# Fitting a minibinder to an Rrf2 family regulator

The surface in question is a helix and its neighboring loops on an Rrf2 family transcriptional regulator from Leuconostoc. It offers a small hydrophobic patch with arginines and lysines close by, and a helical minibinder of 69 residues lies across it. The structures and effects described here are a model's predictions, and none has been verified by experiment.

Target: MRNSKLLSDATHIMLCVDLFNPDQLSSSLIAASVNTNPVVVRRIMSKLKTAGLLETVSGKAVPTLTRSLENITLLDVYLAVDGAALLHIDELTNKNCVIGGQIGGTLLKYYDKVQLSAYDEMAKITLKDISNDLILNQ

Starting binder: MFDRYLREFERARDIREFLDPFAMMYRHANRTGDEDEYDVLELVFDEGKRRFGPEAQDYAVRIMDRLGR

Folding the sequences together gives this model.
């Protein structure tokens, strides 16, 4: 089962790319900060590049941000690395029952509202907000 | 092609014979974006250390950084 901490690690990586000297930054340094395998770091950076949040720079070991943190939302990062629905329907219910046959479709309407609310909240949070809160706690 | 490199890794007798298939597996996974290939690559990275020592991982990281796409 894929670890749901993917958004957390991706956000962490984005902040490292912004905060550290690009001449000193490597996938090993980021992996040590996140406490994960350097291959995992490279996997996440590839997703962030595909989404247009990071770009390769010639002569640098790791990519750089394509725009400032105040212009990157938590939703941008979420969609880049996960994008999966937060809530899931049980598709294995008894379809020969009035309730079992209809519950999945009925719940989707309510789950969609929850999902849209989550997107709305993530869109209000910038990586700059997160970075500022991180610095203030030091 | 990914599976062929994995079999080459399995037969590797030293760091050099590890690094060649590792580099090719990384390039393939990076090109395809295939999550399963990245999962295997994570295991290969860890196994390289177990079989050939921490130097194997140091070289592998330098390869990934050089190929850094």
């Amino acid at each position: 089962m894929r670890n749901s901490k993917l958004l957390s690690d991706a956000t962490h990586i984005m902040l490292c790319v912004d905060l550290f000297n690009p001449d000193q930054l490597s996938s090993s340094l980021i992996a040590a900060s996140v406490n994960t395998n350097p291959v995992v770091v490279r996997r996440i950076m590839s997703k962030l590049k595909t989404a247009g949040l990071l770009e390769t720079v010639s002569g640098k070991a790791v990519p750089t941000l394509t725009r400032s943190l105040e212009n990157i939302t938590l939703l941008d990062v979420y969609l880049a690395v996960d994008g999966a629905a937060l809530l899931h329907i049980d598709e294995l219910t008894n379809k020969n029952c009035v309730i079992g046959g209809q519950i999945g479709g009925t719940l989707l309407k309510y789950y969609d509202k929850v999902q849209l609310s989550a997107y709305d909240e993530m869109a209000k949070i910038t990586l700059k907000d997160i970075s500022n809160d991180l610095i203030l706690n030091q | 092609m990914f599976d062929r490199y994995l079999r080459e890794f399995e037969r590797a007798r030293d760091i050099r014979e590890f690094l060649d298939p590792f580099a090719m597996m990384y390039r393939h996974a990076n090109r395809t974006g295939d999550e399963d290939e990245y999962d295997v690559l994570e295991l290969v990275f860890d196994e390289g250390k177990r079989r050939f020592g921490p130097e194997a991982q140091d070289y592998a990281v330098r390869i990934m950084d050089r190929l850094g796409r």

The target's helix carries P38 and V39, then R42, R43, S46 and K47, with N37 just before it. S27 and the loop through G59, K60 and A61 lie alongside. The binder meets this surface with its second, third and fourth helices. Each trial mutates the baseline, meaning the best design so far.

## Around the target's arginines

In the first trial, D39E+E42D+D65E is predicted to reduce affinity compared with the starting baseline. The binder's D39 and E42 form salt bridges with target R43, while its D65 pairs with target R42 and hydrogen-bonds to target S27. The variant has no reliable docking position. Every charge is preserved, so side-chain length probably matters somewhere among these acids.

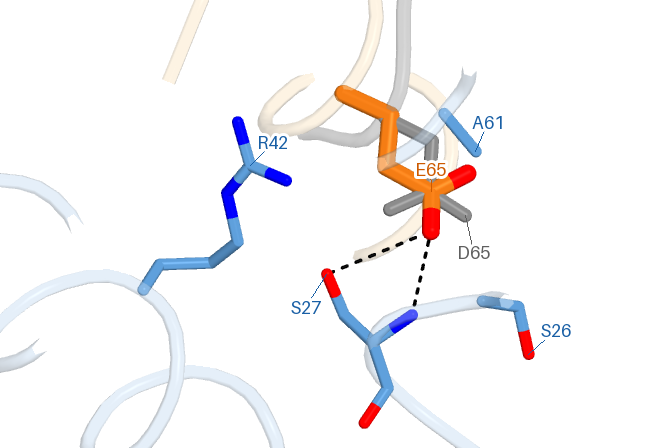
D65E near target S26, S27, R42 and A61, with the old side chain in gray, the new one in orange and target residues in blue. Each close-up shows one of several predicted models, with close polar atoms joined by dashes; the text counts only contacts that most of the models share.

Let's talk about Y26F+H28N. It helps predicted binding, and both mutations enter the baseline. Binder F26 rests against target R42 as the tyrosine did, suggesting that the hydroxyl is dispensable, and neither residue at binder position 28 steadily touches the target. Binder D65 gains contact with target S26 and a hydrogen bond to the S27 backbone, though it is unclear which mutation is responsible.

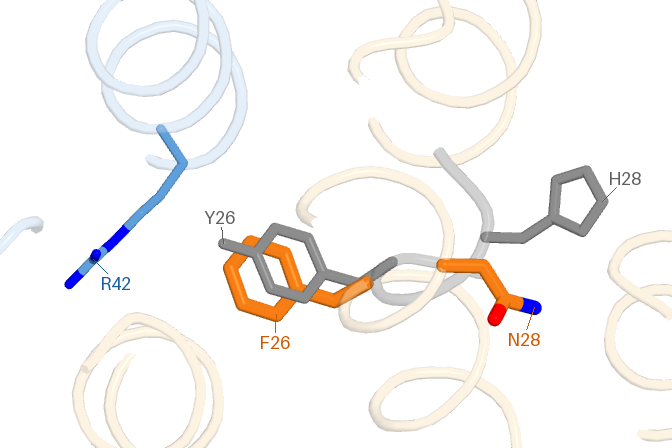
Y26F+H28N, shown with target R42.

According to the structural model, E35Q+V61Y decreases binding sharply. Binder E35 pairs with target R43 and K47, and binder V61 sits against target S28 and P38. Glutamine cannot form those salt bridges, and tyrosine may be too bulky for the valine's place. Either could explain why the model cannot place this variant with confidence.

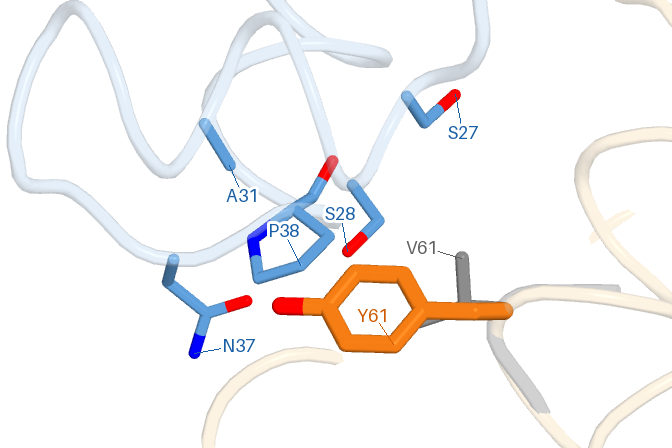
V61Y laid onto the baseline's pose, with target S27, S28, A31, N37 and P38.

## The binder's tail and central helices

If the binder is given R69Q, it is predicted to bind better, so this mutation carries forward. Old and new side chains both lie against target G59 and K60, and binder D65 loses its contact with target S26. The contacts don't explain the gain, but removing a positive charge beside a lysine plausibly eases repulsion.

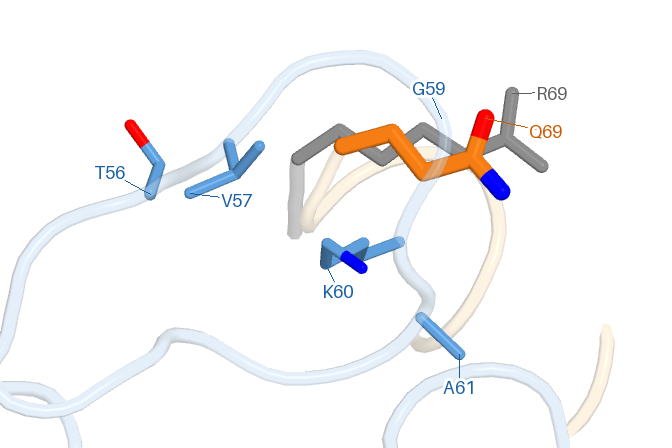
R69Q beside target T56, V57, G59, K60 and A61.

Set against the baseline, the F45M+D65L variant is a far weaker binder in the model. Binder F45 covers target N37, P38 and V39, and methionine gives up its broad, rigid ring. Leucine cannot reproduce the bonds that binder D65 makes to target S27 and R42. No trustworthy arrangement emerges, and the two effects can't be separated.

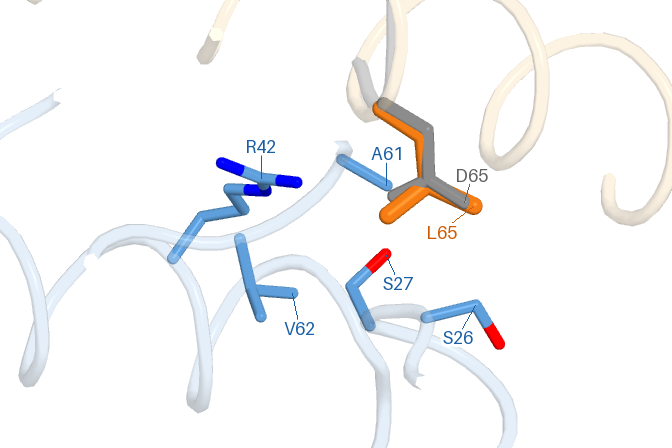
D65L superimposed on the baseline's pose, near target S26, S27, R42, A61 and V62.

Once Y38W+E42A+G68A is made, the predicted interaction is strengthened, giving a new baseline. Binder W38 keeps the tyrosine's contacts with target R42 and R43, trading target S46 for V39. Binder A42 gives up the salt bridge to target R43, but touches target V39 and makes a backbone hydrogen bond to N37. Binder A68 settles against target R42, which glycine only grazed.

Elsewhere, binder N30 gains a hydrogen bond to target S46, while binder D65 loses its bond to the target's S27 backbone. Closer nonpolar packing may outweigh the losses, although no single mutation can claim the credit.

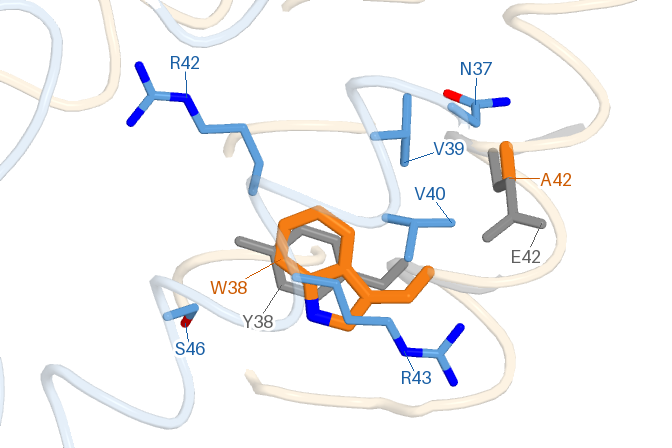
Y38W+E42A among target N37, V39, V40, R42, R43 and S46.

Compared with this baseline, F26L+A42E+Q69R is predicted to lower affinity. Binder L26 loses the ring's contact with target R42. Binder E42 restores the salt bridge to target R43 but drops the backbone bond to N37, and binder R69 returns a positive charge to the neighborhood of target K60. The recovered salt bridge apparently can't pay for the rest.

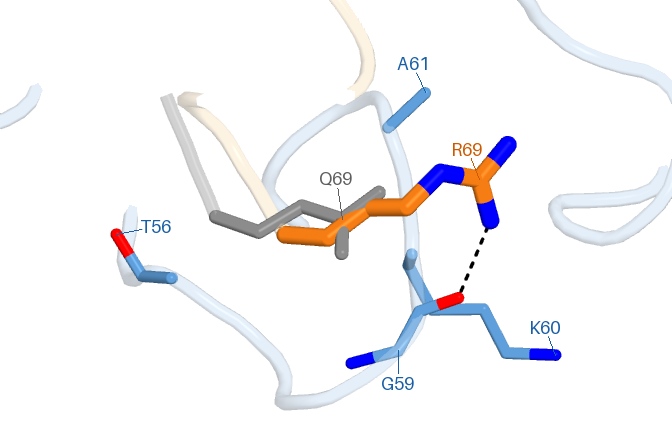
Q69R beside target T56, G59, K60 and A61.

## The hydrophobic patch and its charged rim

Next, consider A42W+F45H+A68D. It hurts predicted binding. Binder W42 touches target N37 and V39 but lacks alanine's backbone bond. Binder H45 hydrogen-bonds to target N37 and lets go of P38, while binder D46 loses its own bond to N37. Binder D68 adds salt bridges to target R42 and K49, yet these may be poor compensation for uncovering the proline.

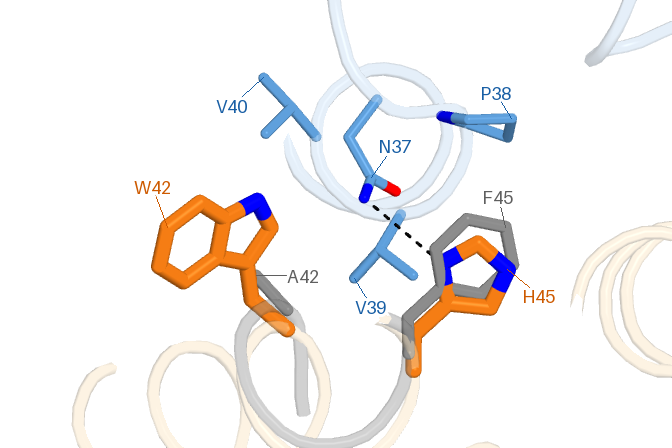
F45H and A42W against target N37, P38, V39 and V40.

The structural model has E35K+L41I greatly decreasing binding. Binder I41 still touches target V39, as leucine did. Binder K35 stays against target R43 but loses the backbone hydrogen bond to it, along with the salt bridges to R43 and K47. Charge reversal beside these basic residues is the likelier culprit, though it isn't tested alone.

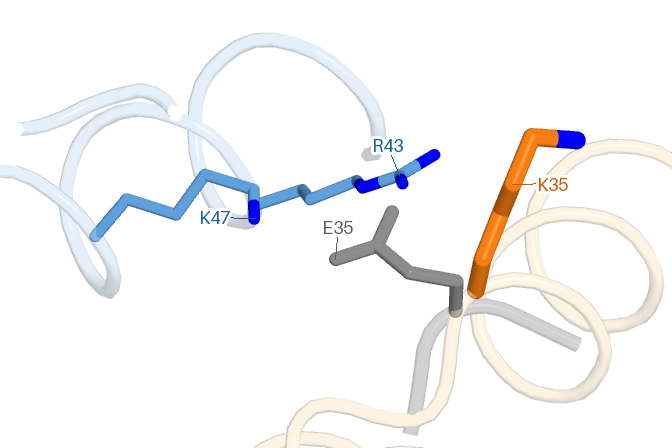
E35K with target R43 and K47.

Given N30S+A42N+A68Q, the binder is expected to bind much worse. Its S30 hardly reaches target S46, to which the asparagine was hydrogen-bonded. Binder N42 bonds to target N37, while binder D46 stops doing so, and binder Q68 adds a hydrogen bond to target K49. The contacts don't account for so large a drop, though larger polar groups may fit poorly where the alanines sat.

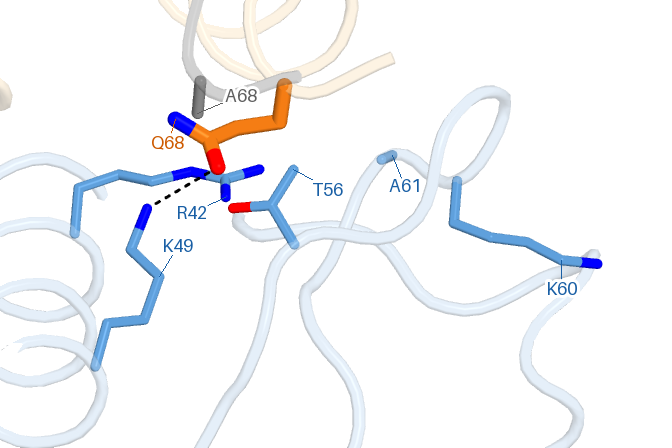
A68Q among target R42, K49, T56, K60 and A61.

The E35K+F45A+D65E variant is computed to be a much weaker binder than the baseline. It reverses the charge facing target R43 and K47, removes the ring over target P38 and V39, and lengthens the acid serving target S27 and R42. The model finds no convincing complex, and any of these changes could be the cause.

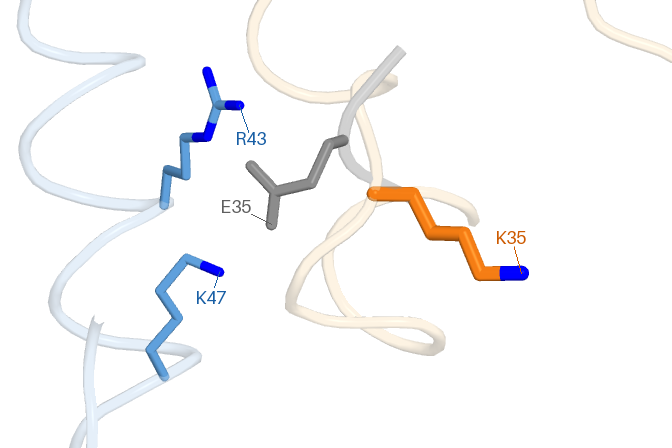
E35K placed on the baseline's pose, with target R43 and K47.

With F45Q+M64W+Q69L in place, the modelled interaction is badly undermined. Binder Q45 loses target P38, and the whole binder shifts. Binder M64 sat on target P38, V39 and R42, whereas W64 leaves V39 and spreads to target S27, I30, V41 and M45. Binder L69 moves from target G59 and K60 toward M45, K49 and their neighbors. Binder D65 loses its salt bridge to target R42. The new contacts seem to come at the expense of a better-fitting position.

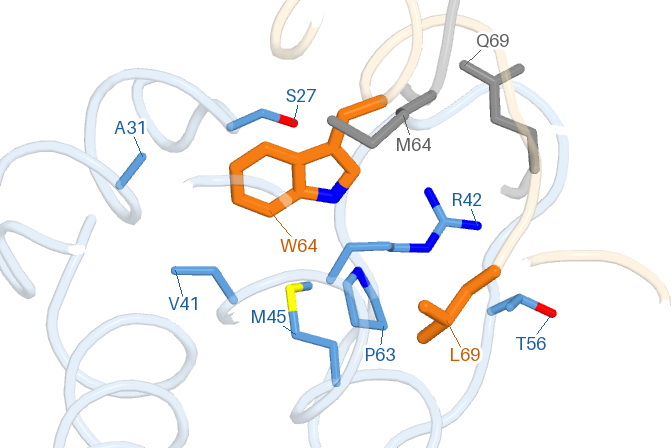
M64W+Q69L with target S27, A31, V41, R42, M45, T56 and P63.

## Across the interface and beyond its edge

M1S+E35D+V61A is predicted to enhance affinity over the baseline, and replaces it. Binder position 1 has no steady target contact either way. Binder D35 keeps the salt bridges to target R43 and K47, without the backbone bond, and binder A61 touches target P38 as valine did. Binder D65 regains its bond to the target's S27 backbone, while binder D46 loses its bond to target N37. Shorter side chains may let the binder seat more snugly.

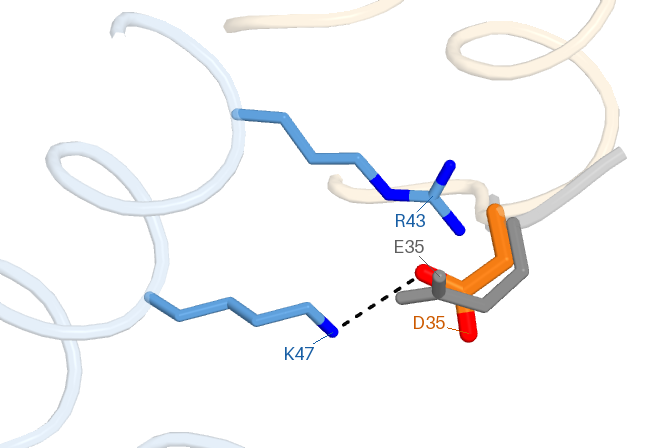
E35D with target R43 and K47.

Now take R27L+N30E+L43A. It leaves predicted binding about the same, so the baseline stands. Binder positions 27 and 43 make no lasting target contact. Binder N30, by now only brushing target S46, becomes a glutamate paired with target K49. That peripheral salt bridge brings no evident net benefit here.

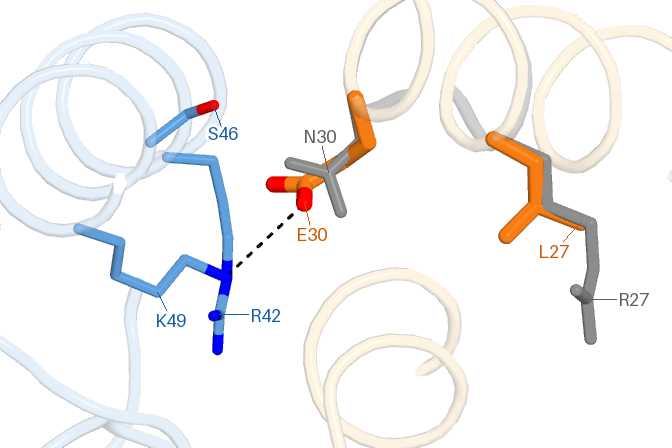
N30E and R27L, shown with target R42, S46 and K49.

According to the model, D65Y decreases binding drastically. The binder's aspartate bonds to the side chain and backbone of target S27, pairs with target R42 and touches target A61. With tyrosine, no dependable binding position remains. This mutation acts alone, which suggests that the pocket needs a compact acid.

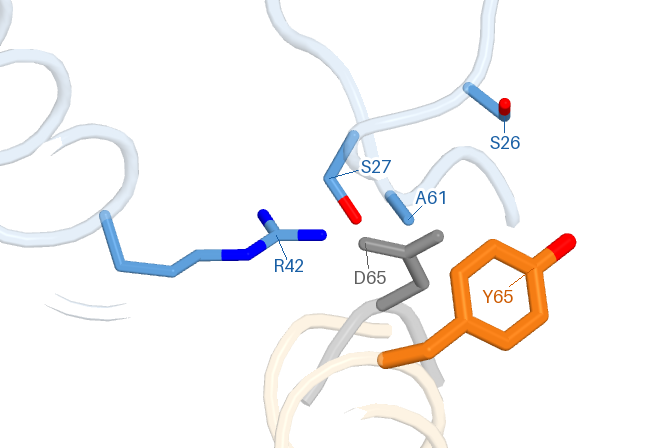
D65Y near target S26, S27, R42 and A61.

If the binder carries D3E+P21A, it is expected to bind much as before, and the baseline is kept. Neither binder position steadily contacts the target before or after, which fits the lack of effect.

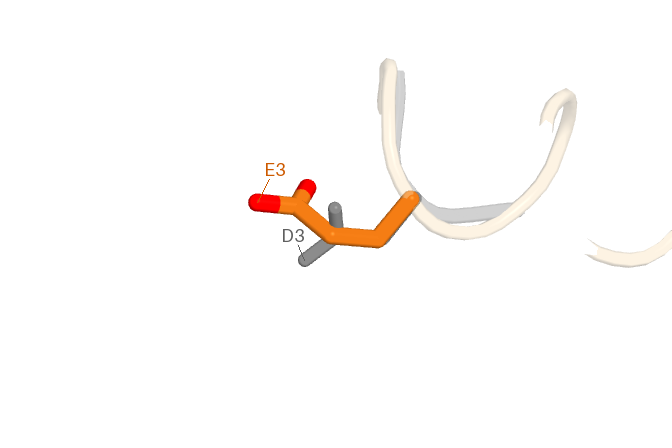
D3E, with no target residue close enough to be drawn.

## What this surface asks of a binder

The best design combines M1S+Y26F+H28N+E35D+Y38W+E42A+V61A+G68A+R69Q. It has a confidently modelled interface and is predicted to bind far better than the start.

Final binder: SFDRYLREFERARDIREFLDPFAMMFRNANRTGDDDEWDVLALVFDEGKRRFGPEAQDYAARIMDRLAQ

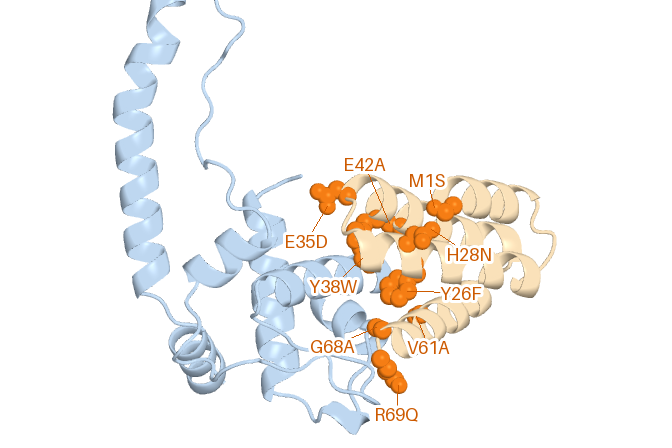
The final complex, with the target in pale blue, the binder in pale orange and side chains that differ from the start as orange spheres.

The predictions favor a nonpolar cover for target P38 and V39, supplied by binder F22, W38, L41, F45 and M64. Every variant replacing F45 fares worse, although each has other mutations too. Aromatic rings at binder positions 26 and 38 suit the target's arginines, and alanines at binder positions 42, 61 and 68 appear to allow a close fit.

Around that center, the model prefers well-placed acids: binder D65 for target S27 and R42, binder D39 for target R43, and aspartate or glutamate at binder position 35 for target R43 and K47. Neutral glutamine suits binder position 69, beside target K60.

The predictions argue against replacing binder D65, putting positive charge at binder positions 35 or 69, and crowding the small positions. They also give little reason to chase extra salt bridges at the rim, especially at the cost of covering the hydrophobic patch.